Engineer: The target is a cupin domain-containing protein from Streptomyces, possibly just one domain of it. The binder is an antibody Fv, with each chain numbered sequentially.

Target sequence: MLPGFSVTSAHDVQATTLNGGLITVKTIKEATPQDPSVIQEYFMAPGADAGEDPHHEVEILYILEGDFHDGEQVWPAGSVISGQPGSVHYPSSASGCRFLAVFPNGMGEAA

Starting design: VH: EVQLVESGGGLVQPGGSLRLSCAASEFSISDLSMSWVRQAPGKGLEWVSVIDSGGSTYYADSVKGRFTISRDNSKNTLYLQMNSLRAEDTGVYYCARDLSGIFLYWGQGTLVTVSS VL: DIQMTQSPSSLSASVGDRVTITCQASQDISGYLNWYQQKPGKAPKLLIFDADILFTGVPSRFSASGSGTDFTFTISSLQPEDIATYYCHQYYSYPRTFGQGTRLEIK

Structure prediction before any mutation:
């Protein structure tokens, strides 16, 4: 391992579930004192609906595959969605999707 | 509820052609990955082809050059054009919603029989 | 191509038994492995994806584990409706390949 580098495979990360099992989350990069960033991999099953999803910190999504509906329109694979602090979206997926969520400044405290 | 319904199967002679259709409902197939998977009578599953979100296509070696996967977004329908059919192409053909290799849900299949 | 070998090819068990099926990949596929159930005359259904994640709506008696080359699928207490053929499936690389299937019957 090169000095100063660390590696985590998503396959070594335990998943957690949300939305009654329709949403699966793996936190593949956790915040540390030296690096507050968080990276999560999301799976949304067909019909998943997260509802209102407000953000206290910057969130960057990269849609890996499938249909990501933000509450107003669908964003396909390859889309990068940047949410500023205080923004709100309403994530759902009709056919299923997979995406990365990156929080460069961490996720903040849960309300 | 999302659904996939295959059609277009039937009896065809070796060397013949068929086009299979897979109609999707309750979701748009635009920019989504979709696959065909087949099953010979009494045998296991064999992946046949995929069209990915960017429109790139991939094929099993056994069908490459003979089969063409495509979609028509205006009809919300996936197709498999099968040319130069052989007896070993006989089987039930399923379409599947293919989330980067995870077949989330499947149609009920359509039977293709290739025989003299 | 990556070959997927399931064991056993068939088995017979009693209601309430613990059933275990294994799947071995011919090379390291990390966790890119799914399990499907196919009942006679029906289309396959996804049970487990990414080696160990239970798909929504699937009963909790189903579980799986593994990474790399060796994978295990378990039914903790066999039910009559579990009569089916079970397939593992790798999606690490093209062509995507399935195991040969394990046919499960009730004694």
């Amino acid at each position: 391992m090169l000095p100063g580098f660390s590696v985590t495979s998503a396959h070594d990360v335990q998943a957690t579930t949300l939305n009654g099992g329709l949403i699966t989350v793996k936190t593949i990069k956790e915040a540390t004192p030296q690096d507050p960033s968080v990276i999560q991999e999301y799976f949304m099953a067909p019909g998943a609906d997260a509802g209102e999803d407000p953000h206290h910190e910057v969130e960057i999504l990269y849609i890996l595959e499938g249909d990501f509906h933000d509450g107003e329109q669908v964003w396909p694979a390859g889309s990068v969605i940047s949410g500023q602090p205080g923004s709100v979206h309403y994530p759902s997926s009709a056919s299923g999707c997979r995406f990365l969520a990156v929080f460069p400044n961490g996720m903040g405290e849960a309300a | 509820e999302v659904q996939l319904v295959e059609s277009g199967g039937g009896l065809v002679q070796p060397g013949g052609s068929l086009r299979l259709s897979c109609a999707a409902s309750e979701f748009s197939i635009s920019d989504l990955s979709m696959s065909w998977v087949r099953q010979a009578p009494g045998k296991g599953l064999e992946w046949v082809s995929v069209i990915d979100s960017g429109g790139s296509t991939y094929y099993a070696d056994s069908v490459k050059g003979r089969f063409t996967i495509s979609r028509d977004n205006s009809k919300n329908t996936l197709y498999l054009q099968m040319n130069s059919l052989r007896a070993e192409d006989t089987g039930v053909y399923y379409c599947a919603r293919d989330l980067s290799g995870i077949f989330l849900y499947w149609g009920q299949g359509t039977l293709v029989t290739v025989s003299s | 191509d990556i070959q997927m070998t399931q064991s056993p090819s068939s088995l017979s068990a009693s209601v309430g038994d613990r059933v275990t099926i294994t799947c071995q990949a011919s090379q390291d596929i990390s966790g890119y492995l799914n399990w499907y159930q196919q009942k006679p005359g029906k289309a396959p259904k996804l049970l487990i994806f990414d080696a160990d994640i239970l798909f929504t709506g699937v009963p909790s008696r189903f579980s799986a584990s593994g990474s790399g080359t060796d994978f295990t699928f378990t039914i903790s207490s066999l039910q009559p409706e579990d009569i089916a053929t079970y397939y593992c499936h790798q999606y690490y690389s093209y062509p995507r390949t399935f195991g040969q299937g394990t046919r499960l019957e009730i004694k």

Where does it sit? Mark heavy and light chain residues H: and L:, and leave the target's unprefixed.

Analyst: The site spans strand residues Phe43, Glu65 and Arg98, the loops around Pro46 and Ser95, and helical His11. H:Arg97 forms a salt bridge with Glu65, and L:Asp50 with Arg98, while hydrophobic side chains from both chains cover Phe43. All structures and outcomes here are computed predictions, with no experimental test behind them.

Engineer: Call the best design so far the template, and compare each variant with it. Characterise the effect of L:Ser30→Asp.

Analyst: Favourable: predicted binding improves. In CDR-L1, serine only grazes His11, whereas aspartate packs against it. A carboxylate can suit a histidine neighbour, which may explain the gain. This variant becomes the template.

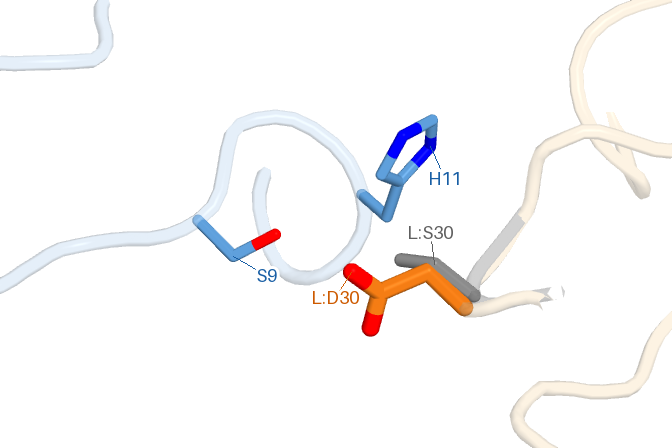
L:Ser30→Asp near Ser9 and His11, with the old side chain gray, the new one orange and target residues blue. Throughout, dashed lines are the polar contacts of just the one model drawn; the text goes by what most predictions agree on, which may be fewer bonds.

Engineer: Does H:Phe27→Leu reduce affinity for the target?

Analyst: Yes, predicted affinity falls sharply. Both side chains rest on Ser95 from CDR-H1, and H:Ser33 even gains a hydrogen bond to Glu65, so the contacts don't explain it. The flat ring may support the loop in a way leucine cannot.

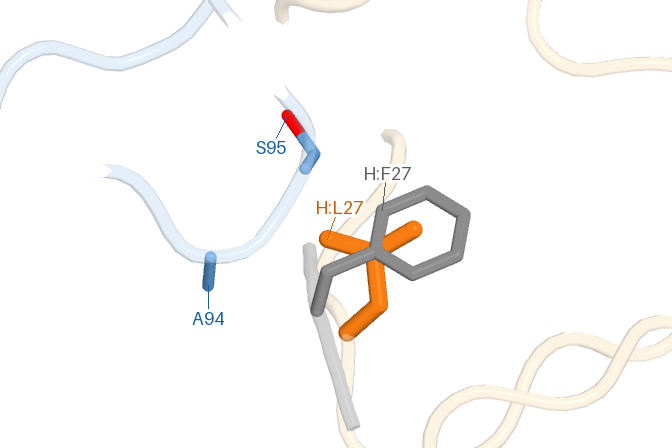
H:Phe27→Leu beside target Ala94 and Ser95.

Engineer: Should H:Ser100→Asn be considered a gain-of-binding variant?

Analyst: No, it is predicted to be neutral. The longer asparagine in CDR-H3 packs against Glu65, which serine hardly reaches, but that brings no evident benefit. The template keeps serine.

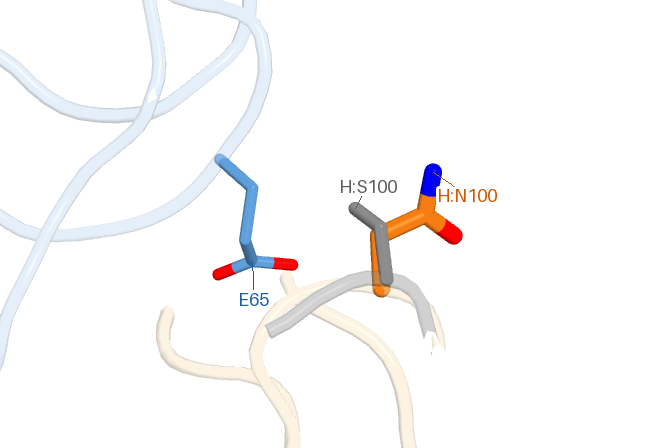
H:Ser100→Asn beside target Glu65.

Engineer: How would you characterise H:Phe27→Tyr?

Analyst: Strongly unfavourable: modelled binding suffers badly. The ring still lies on Ser95, but H:Arg97 loses its hydrogen bond to that serine's side chain. A new hydrogen bond from H:Ser33 to Glu65 and packing of L:Asp50 on His11 don't compensate. Aromatic character alone seems insufficient, and the hydroxyl may disturb the local fit.

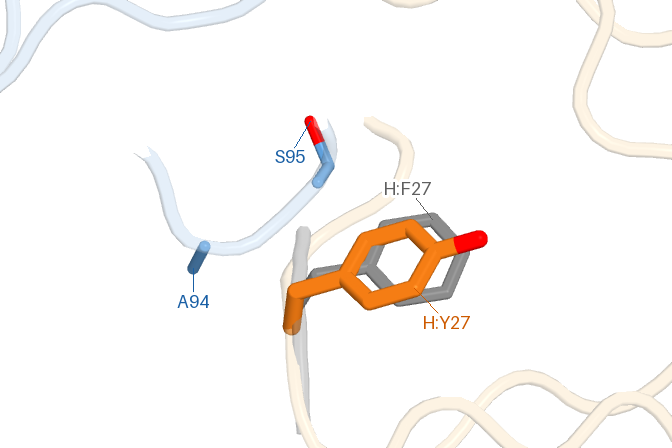
H:Phe27→Tyr beside target Ala94 and Ser95.

Engineer: Does H:Tyr105→Ile/L:Phe55→Tyr lower affinity?

Analyst: No, predicted affinity increases. H:Ile105 in CDR-H3 keeps the packing on Pro46 and Ser95 but gives up tyrosine's hydrogen bond to the Ser95 backbone. L:Tyr55 in CDR-L2 stays on Phe43 and Ala45 and leaves Pro46. Meanwhile, H:Arg97 gains packing on Ser95, and H:Leu99 on Gly96. CDR-H3 may be seating more closely, though neither mutation can be credited alone. Both enter the template.

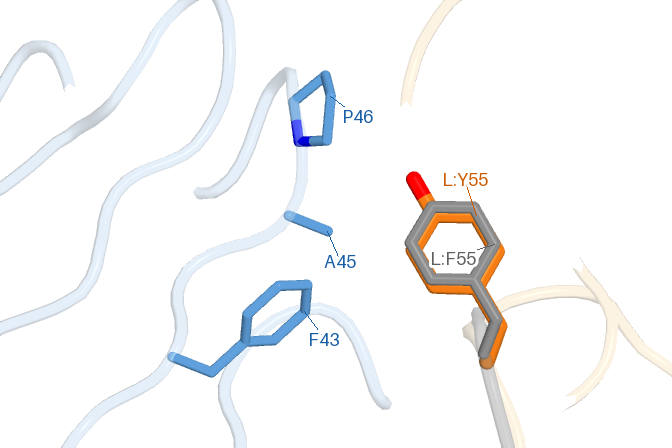
L:Phe55→Tyr with target Phe43, Ala45 and Pro46.

Engineer: Is H:Leu32→Ile/L:Tyr91→Phe a gain-of-binding variant?

Analyst: No, computed binding is about the same. In CDR-H1, isoleucine keeps leucine's contact with Gly66 but loses Asp67. In CDR-L3, phenylalanine drops tyrosine's faint contact with Arg98. H:Phe27 picks up Ala94 while H:Ile105 leaves Ser95, so these small shifts may cancel. Neither mutation is kept.

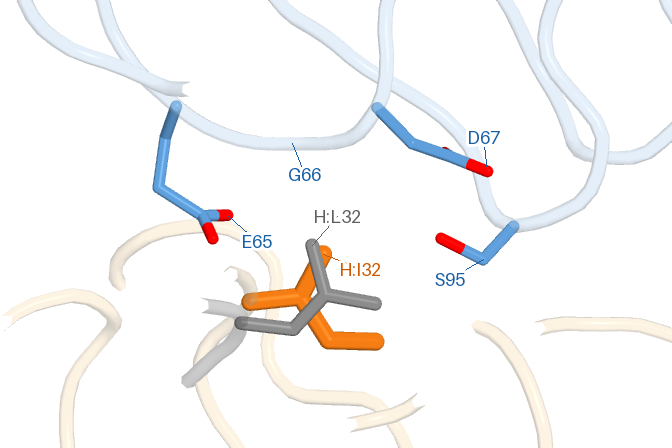
H:Leu32→Ile with target Glu65, Gly66, Asp67 and Ser95.

Engineer: Characterise H:Leu32→Phe/L:Tyr55→His.

Analyst: Strongly unfavourable: predicted binding drops a long way. In the template, H:Leu32 lies against Gly66 and Asp67, and L:Tyr55 against Phe43 and Ala45. The variant cannot be placed reliably on the target, so its contacts are unknown. Phenylalanine might crowd the Gly66 loop, or histidine might be too polar for Phe43, but both ideas are conjecture.

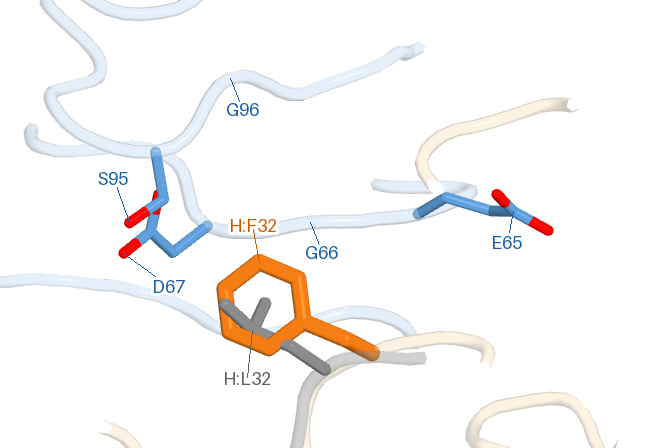
H:Leu32→Phe with target Glu65, Gly66, Asp67, Ser95 and Gly96.

Engineer: Does H:Leu104→Ser reduce affinity?

Analyst: Yes, a large decrease is predicted. This CDR-H3 leucine spans Phe43 and Pro46, while serine reaches only Pro46. H:Arg97 also loses its hydrogen bond to the Ser95 backbone. A small polar side chain probably leaves the hydrophobic patch poorly covered and loosens the loop.

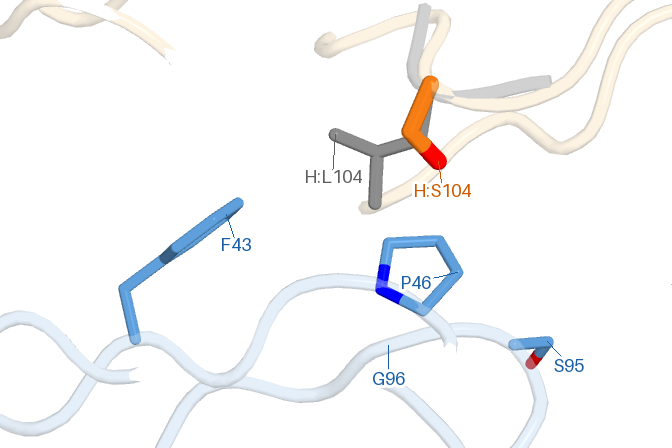
H:Leu104→Ser with target Phe43, Pro46, Ser95 and Gly96.

Engineer: Should L:Asp52→Asn count as a gain of binding?

Analyst: No, the prediction is neutral. Neither residue makes lasting contact with the target from this CDR-L2 position, so removing the charge appears to matter little. Aspartate stays.

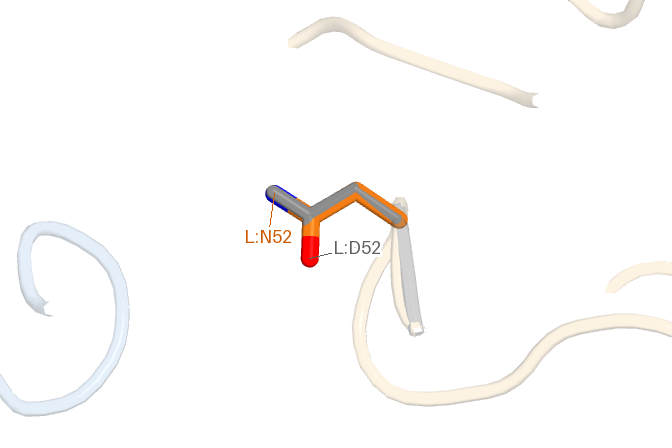
L:Asp52→Asn, with no target residue close enough to be drawn.

Engineer: What is the effect of H:Asp31→Met/H:Leu104→Met?

Analyst: Unfavourable: modelled binding suffers. H:Met31 in CDR-H1 packs on Pro76 as aspartate does, H:Met104 keeps both Phe43 and Pro46, and H:Ser33 gains a hydrogen bond to Glu65. Nothing there accounts for the decline. Flexible methionines may fit less firmly, but either mutation could be responsible.

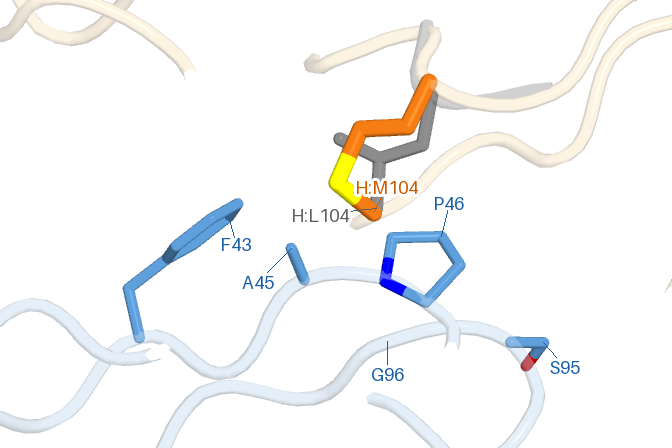
H:Leu104→Met with target Phe43, Ala45, Pro46, Ser95 and Gly96.

Engineer: On the current template, does H:Phe27→Leu reduce affinity?

Analyst: Yes, predicted affinity decreases, though less steeply than before. Again leucine retains the Ser95 contact, and the contacts offer no explanation. A loss in both backgrounds suggests that phenylalanine's shape matters.

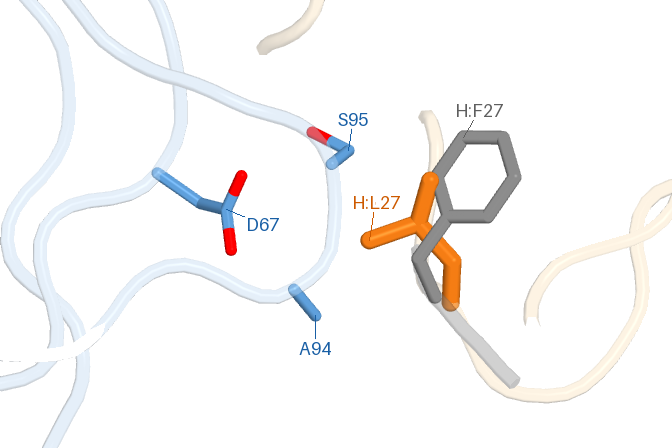
H:Phe27→Leu with target Asp67, Ala94 and Ser95.

Engineer: Is L:Asp50→Glu a gain-of-binding variant?

Analyst: No, expected binding is essentially unchanged. The longer CDR-L2 acid trades the Arg98 salt bridge for one with Lys26, and both packs against and hydrogen-bonds to His11. H:Ser100 now packs on Arg98 and hydrogen-bonds to it, while L:Tyr32 gains a hydrogen bond to His11. This basic patch seems to accept either arrangement, and the template keeps aspartate.

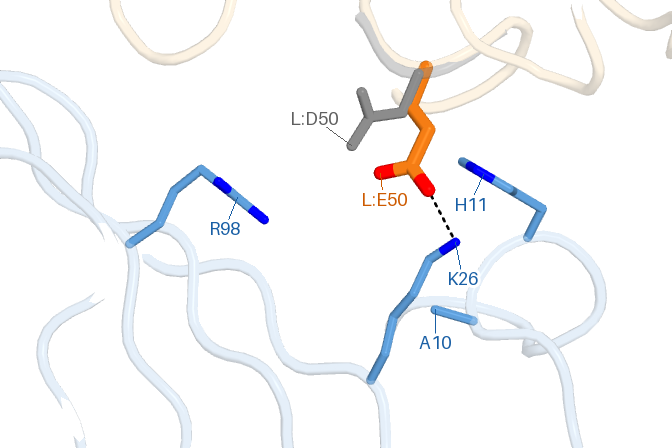
L:Asp50→Glu with target Ala10, His11, Lys26 and Arg98.

Engineer: Characterise the effect of H:Phe27→Ser.

Analyst: Unfavourable: predicted binding weakens. Serine leaves Ser95 and merely brushes Ala94, and H:Arg97 and H:Ile105 also stop packing on Ser95. H:Glu1 reaches Pro46 and H:Ser33 adds a hydrogen bond to Glu65, without making up the loss. Taken with the leucine and tyrosine results, this suggests that phenylalanine's particular size and shape help organise this corner.

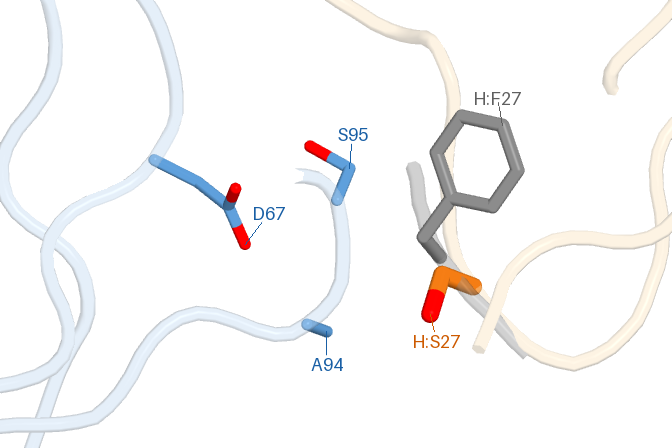
H:Phe27→Ser with target Asp67, Ala94 and Ser95.

Engineer: Does H:Leu99→Met/L:Gly31→Asn lower affinity?

Analyst: Yes, computed affinity decreases. In CDR-H3, methionine keeps leucine's contacts with Phe43, Glu65, Gly96 and Cys97 and extends to Arg98. In CDR-L1, asparagine packs on and hydrogen-bonds to His11, which glycine scarcely meets. L:Thr56 also gains a hydrogen bond to the Gly20 backbone. However, the salt bridge from L:Asp50 to Arg98 disappears. Losing it without a replacement may outweigh the additions, though the two mutations can't be separated.

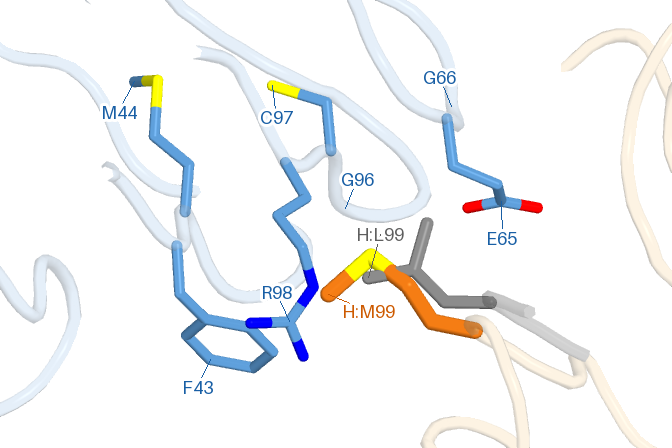
H:Leu99→Met amid target Phe43, Met44, Glu65, Gly66, Gly96, Cys97 and Arg98.

Engineer: Should L:Tyr55→Leu be considered a gain-of-binding variant?

Analyst: No, it is predicted to lose binding. Leucine holds Phe43 but not Ala45. H:Leu99 also comes off Gly96 and L:Ile53 off Ala15, although L:Thr56 gains a hydrogen bond to the Gly20 backbone. A broad ring probably covers this surface better and steadies the neighbouring contacts.

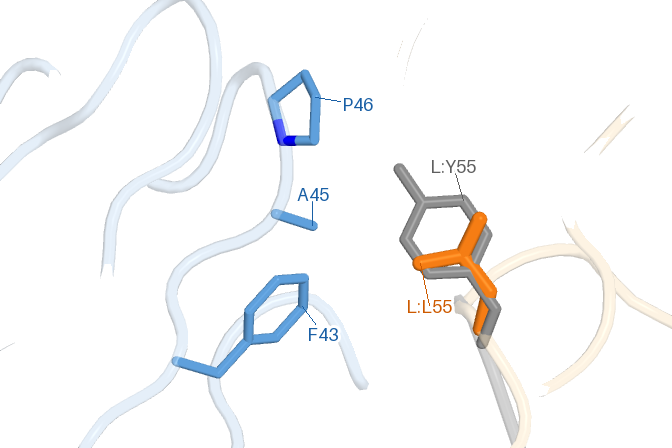
L:Tyr55→Leu with target Phe43, Ala45 and Pro46.

Engineer: How would you characterise H:Ser33→Glu/L:Thr56→Val?

Analyst: Favourable: modelled binding improves. H:Glu33 in CDR-H1 keeps the backbone hydrogen bond to Glu65 and adds packing there, although it brings two negative charges close together. L:Val56 in CDR-L2 lies on Gly21 and Leu22 as threonine does, with a methyl in place of the hydroxyl, which plausibly suits that nonpolar surface. The gain belongs to the pair, and both join the template.

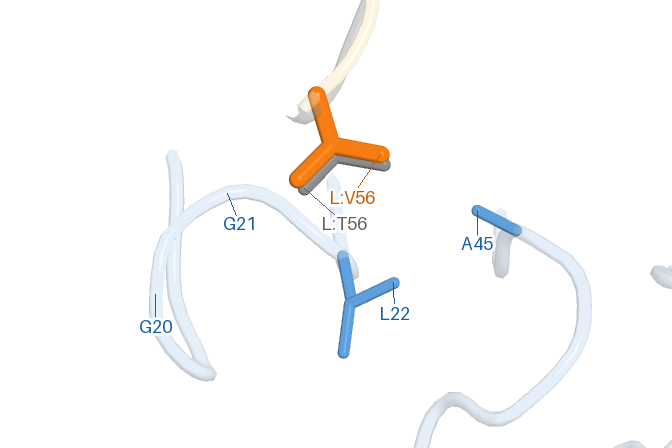
L:Thr56→Val with target Gly20, Gly21, Leu22 and Ala45.

Engineer: Does H:Asp98→Ser/H:Ile105→Phe reduce affinity?

Analyst: No, predicted affinity holds steady. In CDR-H3, H:Ser98 only skims Glu65, as aspartate does, and H:Phe105 keeps isoleucine's packing on Pro46 and Ser95. H:Glu33 stops packing on Glu65, with little apparent consequence. Neither mutation is carried forward.

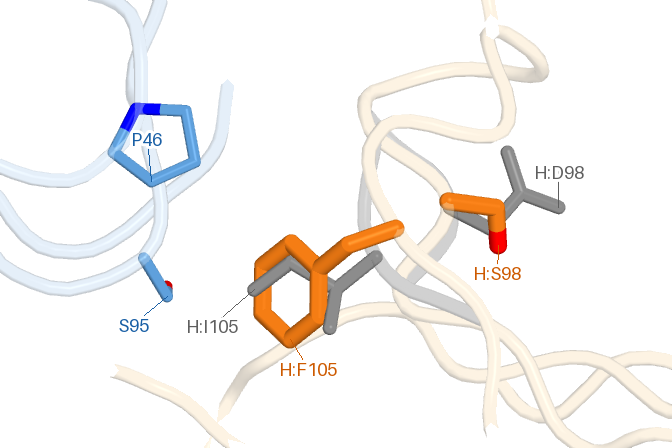
H:Asp98→Ser/H:Ile105→Phe with target Pro46 and Ser95.

Engineer: Which design comes out best overall?

Analyst: The one carrying H:Ser33→Glu/H:Tyr105→Ile/L:Ser30→Asp/L:Phe55→Tyr/L:Thr56→Val. It is predicted to bind far better than the starting design, and its interface is modelled with confidence.

Final design: VH: EVQLVESGGGLVQPGGSLRLSCAASEFSISDLEMSWVRQAPGKGLEWVSVIDSGGSTYYADSVKGRFTISRDNSKNTLYLQMNSLRAEDTGVYYCARDLSGIFLIWGQGTLVTVSS VL: DIQMTQSPSSLSASVGDRVTITCQASQDIDGYLNWYQQKPGKAPKLLIFDADILYVGVPSRFSASGSGTDFTFTISSLQPEDIATYYCHQYYSYPRTFGQGTRLEIK

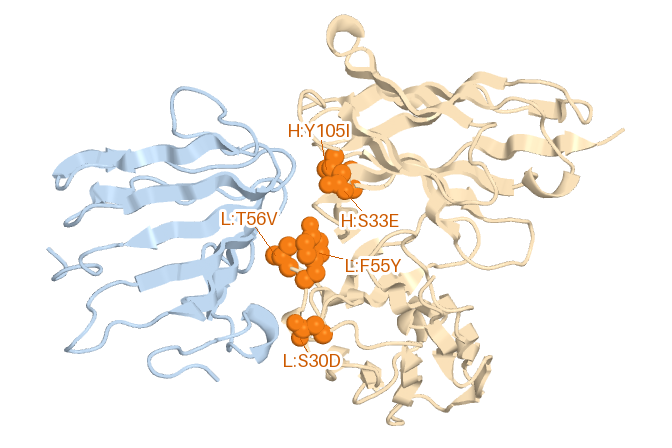
The whole final complex, with the target pale blue, the binder pale orange and side chains that differ from the start as orange spheres.

Engineer: So what does this target want from a binder?

Analyst: The predictions favour hydrophobic cover over Phe43, Ala45 and Pro46, provided by H:Leu99, H:Leu104, framework L:Phe49 and an aromatic L:Tyr55. H:Ile105 covers Pro46 and Ser95, where phenylalanine also appears acceptable. L:Ile53 lies on Ala15 and Thr24, and L:Val56 on Gly21 and Leu22.

Around Ser95, they favour phenylalanine specifically at H:27, with a medium aliphatic residue at H:32 against Gly66. H:Arg97 ties Glu65 to the Ser95–Gly96 loop through a salt bridge and hydrogen bonds, though no variant replaces it. On the basic patch, the preference is for aspartate at L:30 beside His11 and an acid at L:50 paired with Arg98 or Lys26.

The predictions argue against replacing H:Phe27, putting a small polar residue at H:104, swapping the L:55 ring for leucine, or leaving the L:50 acid without a partner. The methionine pairs and H:Leu32→Phe/L:Tyr55→His also fare poorly, with the cause unresolved. Extra contacts alone are a poor guide, since several variants gain hydrogen bonds and still lose predicted affinity.